Mutating a minibinder against CheD, one residue at a time

The target is the probable chemoreceptor glutamine deamidase CheD from Fictibacillus.

Target sequence: MDVKTVKIGLSELGFGAGSTVLRTTGLGSCVGLVLYDADKKLSGMAHIMLPHSSLARSREINEAKYADTAIKRLVFGLEEMGSRRKALRAKIAGGAEMFQMVDQSYAMRIGPRNVEAIKSGLKEWEIPLIAEHTGGSKGRTIEFDTDTCELQIKIVHQGELVI

Starting binder sequence: MSVKEELRELVRRARELLEKVKRKGKVDREERREMARLYMAFMELLGDNEIDEEIDRLYHEIMDIVNEFN

In silico complex, binder last:
Amino acid sequence: MDVKTVKIGLSELGFGAGSTVLRTTGLGSCVGLVLYDADKKLSGMAHIMLPHSSLARSREINEAKYADTAIKRLVFGLEEMGSRRKALRAKIAGGAEMFQMVDQSYAMRIGPRNVEAIKSGLKEWEIPLIAEHTGGSKGRTIEFDTDTCELQIKIVHQGELVI
Amino acid sequence: MSVKEELRELVRRARELLEKVKRKGKVDREERREMARLYMAFMELLGDNEIDEEIDRLYHEIMDIVNEFN
């Protein structure tokens, strides 16, 4: 067993190369964002909780927590590892509405807000979104294989799929 | 009440509700609404704060509760 698994916690990000698998669990309304370079076999994953860093209330901002800052951190980290910006591609999963109540305000719909913010950020950075598995009402665990660029998604109490 | 105390209380209430529903063998509409409120309150409060080891544990705990409830 020679595959390295890098575990990405809540509001964290991390990187992989070669035979590395990036894994995060507990994706309810949070979104797992992967940026990758298929040619150089480089990847980064962030477990994003909130759509914009303007929501931060502490003086010390955890850049991995917010969509706008997490994308920036992933781009710069991959460039430092030798990727070029134009080579980067994205896959995302998560952003569920764990309880779909008709009387909820948009502000309480964190899942959709996260997905929208990530897509807007990817467009602004000109990073193609290759695949997504977002929305729904179930939690997800994801694993990204840096060598194959496949994102395996395990849905709580359901099956698995690969995108 | 501190943020962590509030998060702990939300998890406690969510677990209590889950255990009640498991004893009954079914979930009624009001219980589903209450679990939704607990989850949303947790997520709103979580968004305001740094994530340390305890908050990470509480997050995964409420996620497990909600996933089992649903």
């Amino acid at each position: 067993m020679d595959v390295k698994t890098v575990k990405i916690g809540l509001s964290e990000l991390g990187f992989g190369a070669g035979s590395t698998v990036l894994r995060t669990t507990g994706l309810g309304s949070c979104v797992g964002l992967v940026l990758y370079d298929a040619d150089k076999k480089l990847s980064g994953m962030a477990h994003i909780m909130l759509p914009h860093s303007s929501l931060a209330r502490s003086r010390e901002i955890n850049e991995a927590k917010y969509a706008d800052t997490a994308i920036k951190r992933l781009v710069f980290g991959l460039e430092e590892m030798g990727s070029r910006r134009k080579a980067l591609r994205a896959k995302i999963a998560g952003g569920a509405e764990m309880f779909q109540m008709v009387d909820q305000s948009y502000a309480m719909r964190i899942g959709p807000r996260n997905v929208e913010a990530i897509k807007s950020g990817l467009k602004e950075w000109e990073i193609p979104l290759i695949a997504e598995h977002t929305g729904g009402s179930k939690g997800r665990t994801i694993e990204f294989d840096t060598d194959t660029c496949e994102l395996q998604i395990k849905i709580v109490h359901q099956g698995e799929l690969v995108i | 009440m501190s943020v962590k105390e509030e998060l702990r209380e939300l998890v406690r209430r969510a677990r209590e509700l889950l255990e009640k529903v498991k004893r009954k063998g079914k979930v009624d509409r009001e219980e589903r609404r209450e679990m939704a409120r607990l989850y949303m309150a947790f997520m709103e409060l979580l968004g305001d704060n740094e994530i340390d080891e305890e908050i990470d544990r509480l997050y995964h705990e409420i996620m497990d509760i909600v996933n089992e409830f649903n």

Every structure and outcome described here is a computational prediction, not a measurement.

What happens with Gly47Ala, in the binder's second helix? Gly47 makes a backbone hydrogen bond to target Lys65. Predicted binding is stronger, and this design becomes the running best. Ala47 keeps the bond, while binder Ala36 picks up target Met101, binder His60 picks up target Thr25, and binder Met40 eases away from target Met108. Alanine favors a helix more than glycine does, so it may steady this segment.

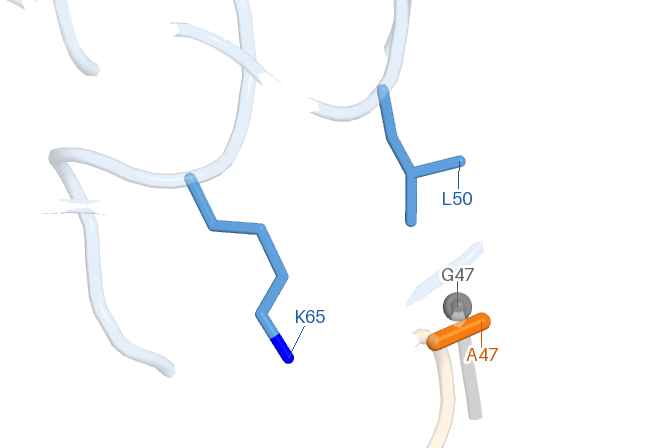
Gly47Ala near target Leu50 and Lys65, with the old side chain in gray, the new one in orange and target residues in blue. Dashes in these pictures mark polar contacts in a single prediction; only those that persist from model to model count as bonds in the text.

How does Tyr59Arg fare in the third helix? Tyr59 lies against target Leu10 and Gly26 and hydrogen bonds to the Gly26 backbone. The design is a far poorer predicted binder than the running best and is dropped. It has no reliably modelled placement on the target. A flexible, charged chain probably cannot stand in for a flat ring with a hydroxyl at its tip.

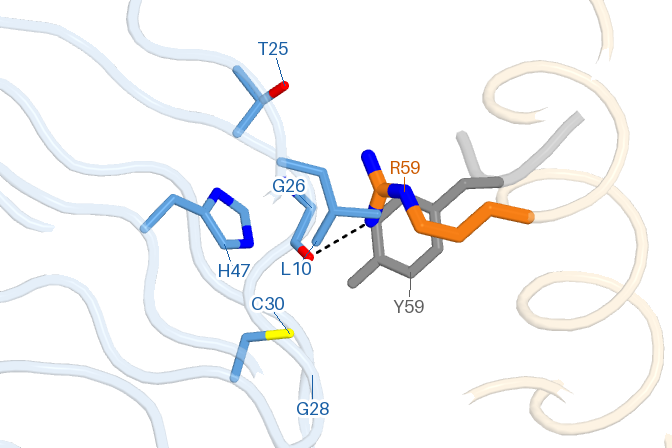
Tyr59Arg with target Leu10, Thr25, Gly26, Gly28, Cys30 and His47.

What does Met35Gln do? Met35, in the second helix, rests on target Phe99. The result is inferior by the score, so methionine stays. Gln35 still reaches Phe99, but a polar amide is likely a less suitable partner for that greasy ring.

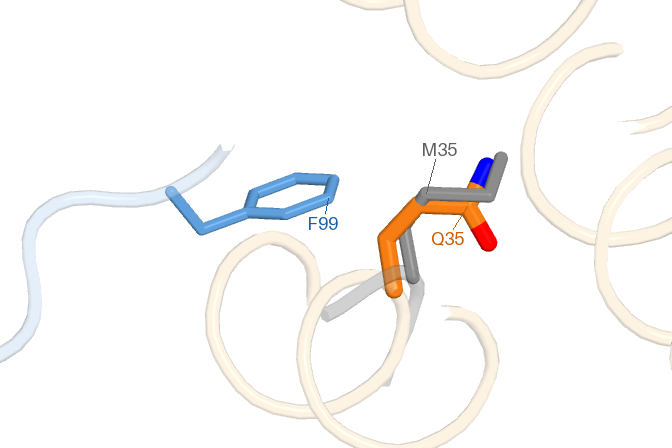
Met35Gln beside target Phe99.

And Ile51Leu, in the loop between the second and third helices? Ile51 touches target Leu10. Predicted binding is about the same, and the running best stands. Leu51 keeps the contact and binder Leu46 joins it on Leu10, suggesting that either hydrophobic shape serves here.

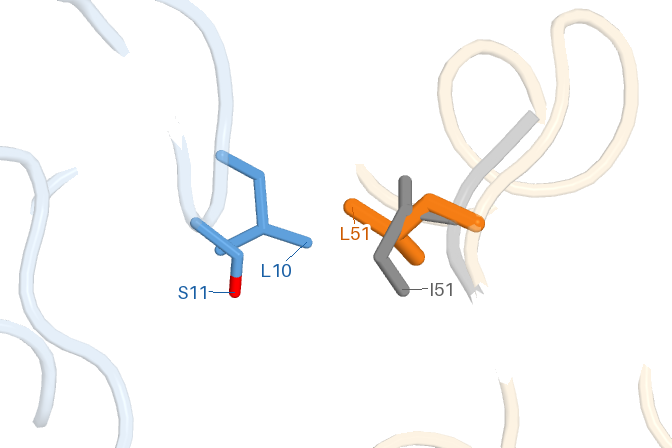
Ile51Leu near target Leu10 and Ser11.

What comes of Met40Phe? In the running best, Met40 of the second helix only grazes target Met108. The new design is expected to be a stronger binder, and the mutation is carried forward with Ala47. Phe40 packs against target Phe99, as binder Asn70 now does too, although binder Met63 leaves target Gly28. The likely gain is that a underused position now helps enclose an aromatic ring.

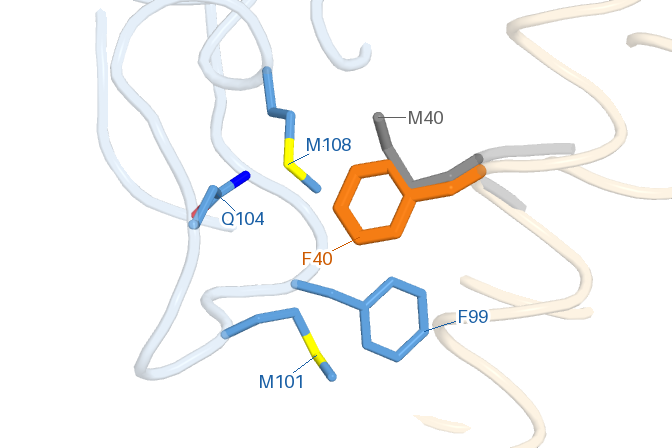
Met40Phe among target Phe99, Met101, Gln104 and Met108.

How about Phe40Trp at the same position? It replaces the ring that sits on target Phe99. Predicted binding is much weaker, and Phe40 remains. Trp40 turns to target Met108 and Ile110 and hydrogen bonds to the backbone of target Ala107. Other contacts appear, including a salt bridge from binder Arg33 to target Asp103, but the third helix loses hydrogen bonds to target Leu10, Thr25 and His157. The larger ring seems to shift the binder at the expense of that helix.

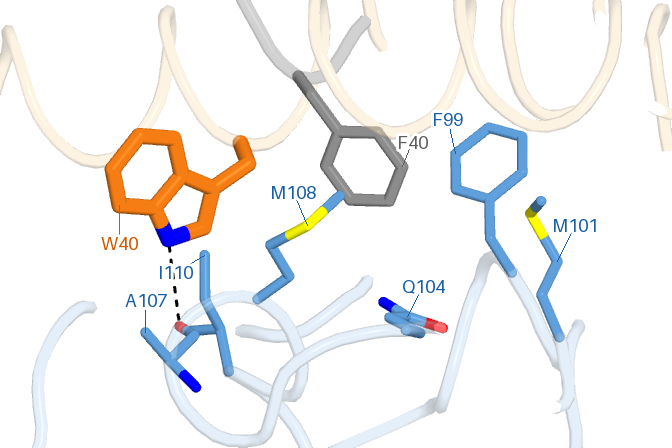
Phe40Trp with target Phe99, Met101, Gln104, Ala107, Met108 and Ile110.

What is the effect of Tyr59Val? This swaps the tyrosine on target Leu10 and Gly26 for a small hydrophobic residue. By the score it is far inferior, and it is discarded. The prediction settles on no dependable complex. Valine presumably lacks the ring's reach, and its side chain cannot hydrogen bond to Gly26.

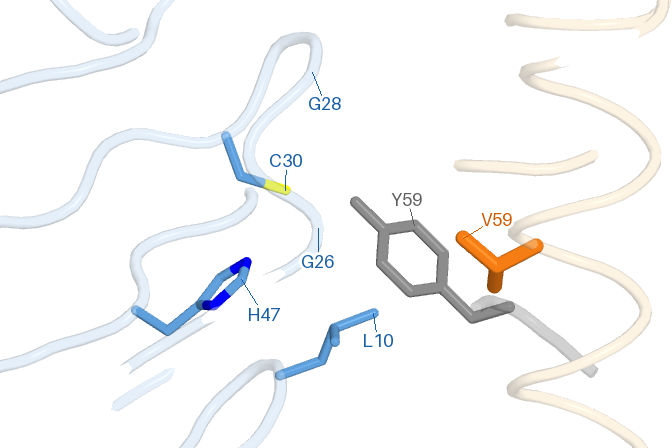
Tyr59Val with target Leu10, Gly26, Gly28, Cys30 and His47.

What does the same swap do in the second helix, as Tyr39Val? Tyr39 covers target Met98 and Phe99. This design is expected to be a much weaker binder and is set aside. Val39 touches only Phe99, binder Phe40 slips from Phe99 to target Met108, and the hydrogen bonds from binder Asp56 and His60 to the target backbone disappear. The large ring appears to support the seating of both helices.

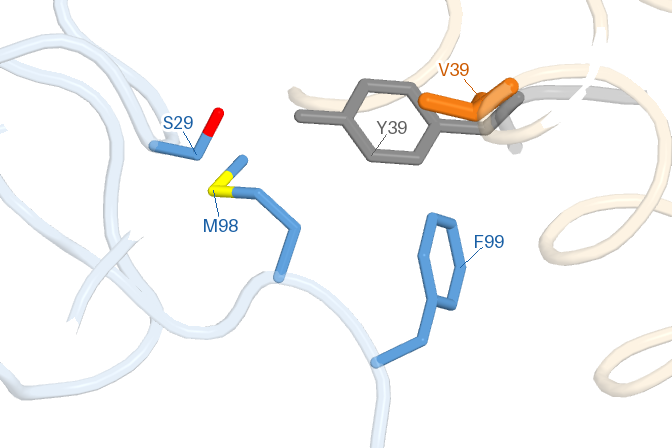
Tyr39Val near target Ser29, Met98 and Phe99.

Does Arg33Phe make a difference? Arg33, early in the second helix, leans on target Met101. The design is neither superior nor inferior by the score, so arginine stays. Phe33 also touches Met101, while binder Asp48 stops packing on target Arg57. Arginine's hydrocarbon stem may already supply all the contact this spot needs.

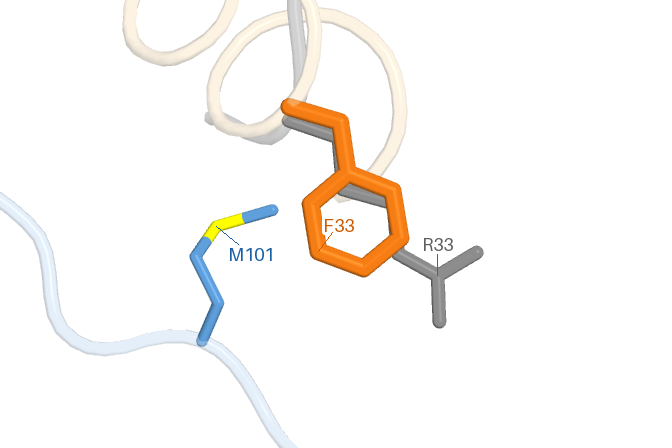
Arg33Phe beside target Met101.

Where does Phe69Leu lead? Phe69, at the end of the third helix, contacts target Phe99. The mutation gives a poorer predicted binder and is not kept. Leu69 still meets Phe99, but binder Asn70 loses that ring and binder Ala36 loses target Met101. The smaller side chain probably loosens the cluster around Phe99.

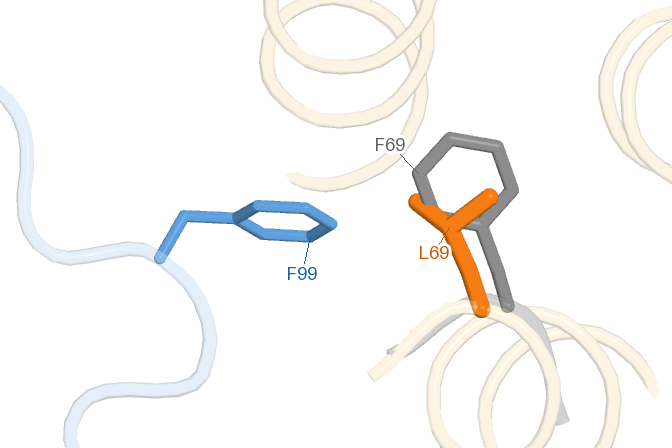
Phe69Leu beside target Phe99.

What about Asn70Arg, at the binder's C-terminus? Asn70 hydrogen bonds to the backbone of target Met98 and packs on target Phe99. Predicted binding is weaker, so asparagine is retained. Arg70 preserves the hydrogen bond but not the packing, which suggests that a compact amide fits this corner better.

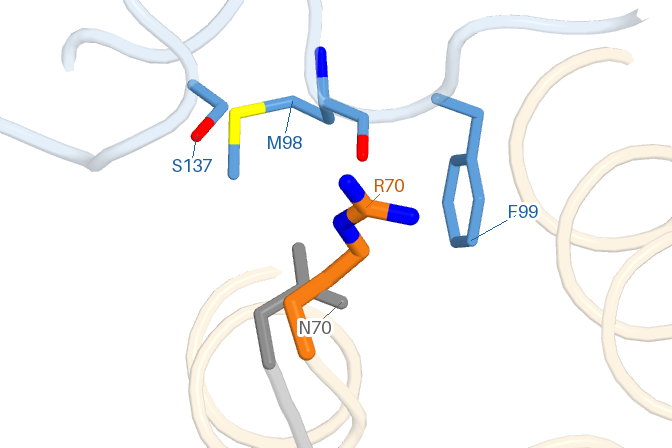
Asn70Arg near target Met98, Phe99 and Ser137.

How does His60Gln turn out? His60, in the third helix, packs on target Thr25 and hydrogen bonds to both its backbone and its side chain. The design is superior by the score and becomes the running best, with Gln60 joining Ala47 and Phe40. Glutamine makes the same contacts, and binder Met63 now touches target Gly26. A flexible amide may let the helix settle more comfortably, though the contacts alone say little about why.

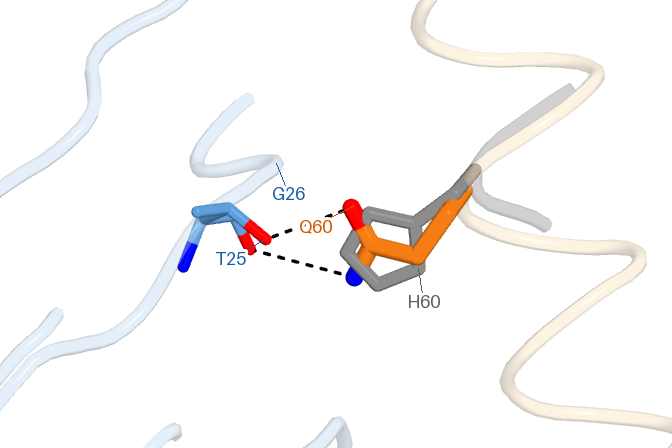
His60Gln with target Thr25 and Gly26.

What does Tyr59Ile do in this background? Tyr59 still packs on target Leu10 and Gly26 and bonds to the Gly26 backbone. Predicted binding is far weaker, and tyrosine stays. As with arginine and valine, no trustworthy binding pose emerges. The site seems to need tyrosine's ring, its hydroxyl or both; these designs cannot separate the two.

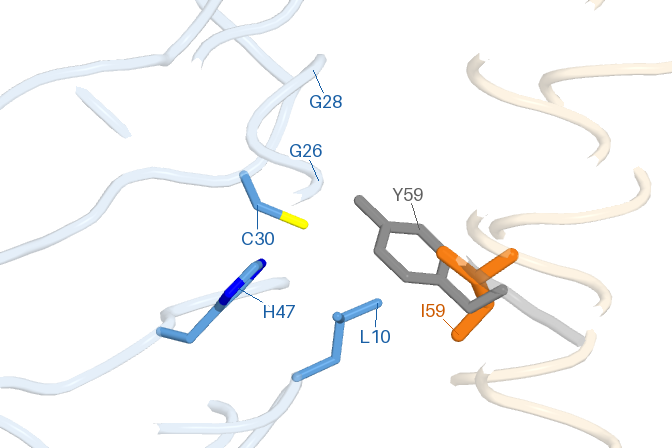
Tyr59Ile with target Leu10, Gly26, Gly28, Cys30 and His47.

What changes with Arg32Tyr? Arg32, in the second helix, just brushes target Phe99. The design is expected to bind about as well as the running best and is not adopted. Tyr32 packs on target Phe99 and Met101 and hydrogen bonds to the backbone of target Gln100. It is unclear why these extra contacts bring no benefit.

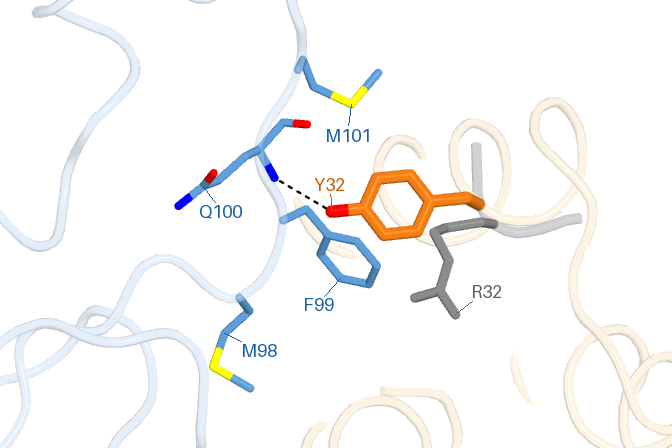
Arg32Tyr near target Met98, Phe99, Gln100 and Met101.

Does Asn49Ser matter? Asn49, in the loop after the second helix, uses its backbone to hydrogen bond to target Lys65. Predicted binding is essentially unchanged, as is the running best. Ser49 keeps the bond, plausibly because it needs no particular side chain. Nearby, binder Leu46 gives up its own backbone bond to Lys65 and gains contact with target Leu10.

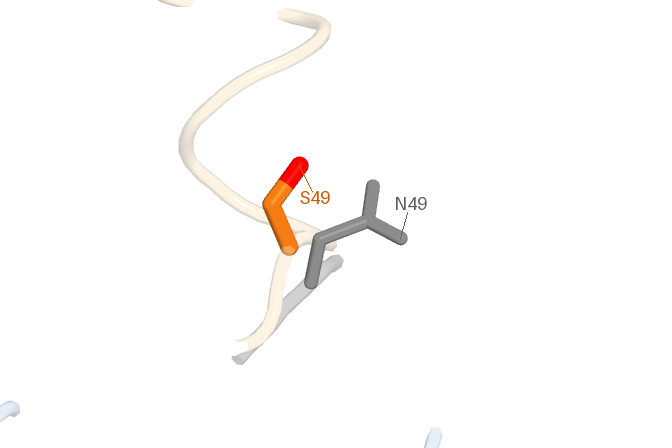
Asn49Ser, with no target residue close enough to be drawn.

And Asn70Asp? This puts a negative charge in place of the amide that meets target Met98 and Phe99. The design is a poorer predicted binder and goes no further. Asp70 loses both contacts and makes a backbone hydrogen bond to target Lys138, while binder Val66 leaves Met98 and binder Ala36 and Phe40 find additional partners. Like arginine, aspartate gives up Phe99, so a neutral amide may suit this hydrophobic edge better than either charge.

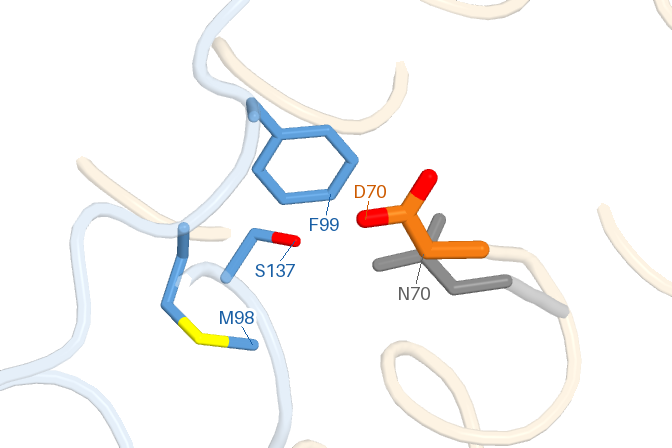
Asn70Asp near target Met98, Phe99 and Ser137.

What follows from Glu30Ala? Glu30, in the second helix, has no lasting contact with the target. The design is about level by the score, and glutamate stays. Ala30 is no more engaged, which probably explains the indifference.

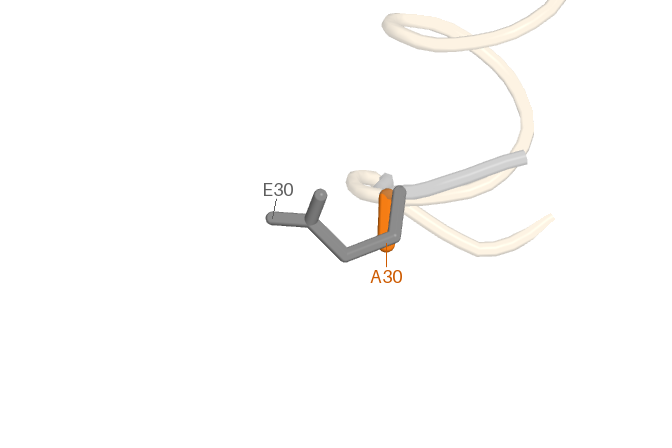
Glu30Ala, with no target residue near enough to show.

How does Glu53Gly compare? Glu53, early in the third helix, also has no regular partner on the target. Predicted binding barely moves, and the mutation is left out. Gly53 makes no steady contact either, and any cost of glycine to the helix does not show.

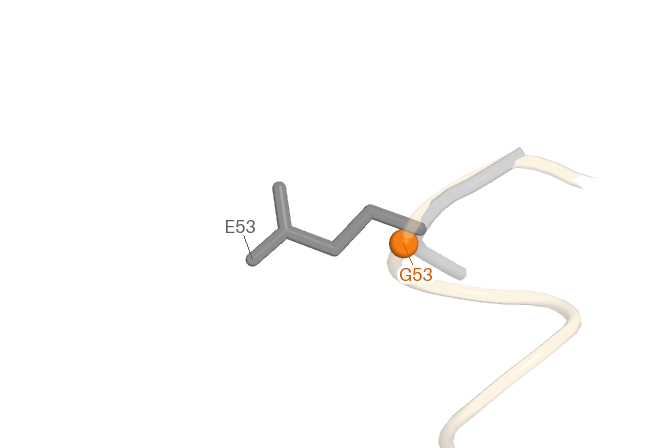
Glu53Gly, with no target residue within drawing range.

What does Asn67His bring? Asn67, in the third helix, packs on target Val156, and its backbone hydrogen bonds to target His157. The design is expected to be a weaker binder, so Asn67 remains. His67 touches target Gly139 and Val156, but the His157 bond is gone and binder Met63 loses target Gly26. The bulkier ring may nudge the helix out of position.

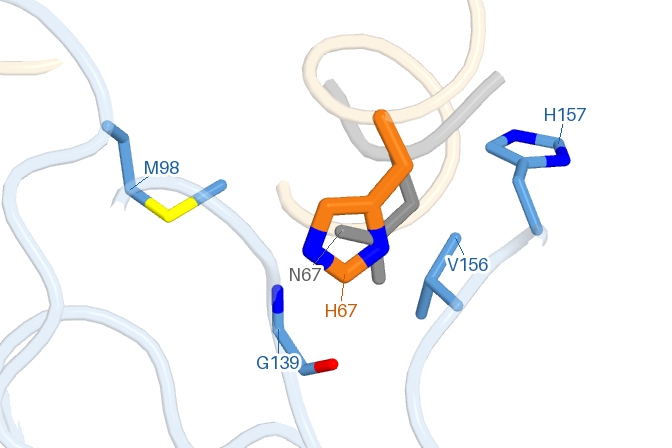
Asn67His with target Met98, Gly139, Val156 and His157.

The best design overall is Met40Phe + Gly47Ala + His60Gln, a far better predicted binder than the starting design, with a confidently modelled interface.

Final binder sequence: MSVKEELRELVRRARELLEKVKRKGKVDREERREMARLYFAFMELLADNEIDEEIDRLYQEIMDIVNEFN

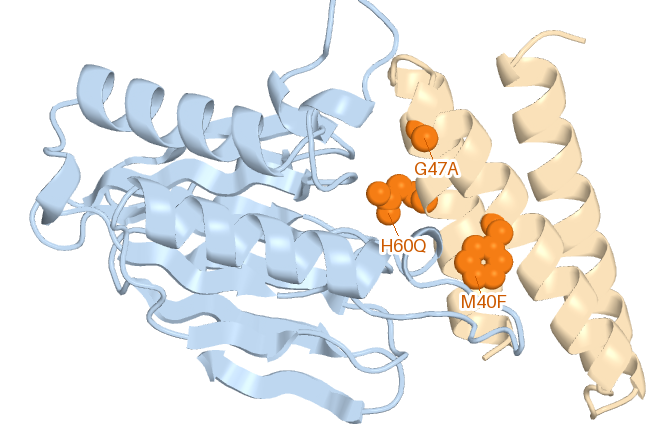
The whole final complex, with the target in pale blue, the binder in pale orange and the side chains that differ from the start as orange spheres.

So what does CheD want from a binder? The predictions favor a hydrophobic cradle around target Met98 and Phe99, built from binder Met35, Ala36, Tyr39, Phe40, Met63, Val66 and Phe69, with aromatic rings at 39, 40 and 69. They also favor tyrosine at binder position 59, against target Leu10 and Gly26. Around these anchors, the preferred binder residues are neutral amides: Gln60 on target Thr25, Asn67 by target Val156 and His157, and Asn70 on the target Met98 backbone. Target Lys65 is held by the binder's backbone, where alanine is favored over glycine at 47. Binder positions 30, 32, 33, 49, 51 and 53 tolerate the one substitution tried at each.

The predictions argue most strongly against replacing Tyr59, shrinking Tyr39 or enlarging Phe40 to tryptophan. They also disfavor polar glutamine at 35, leucine at 69, histidine at 67 and either charge at 70, and they give no reason to chase new contacts that displace the existing ones.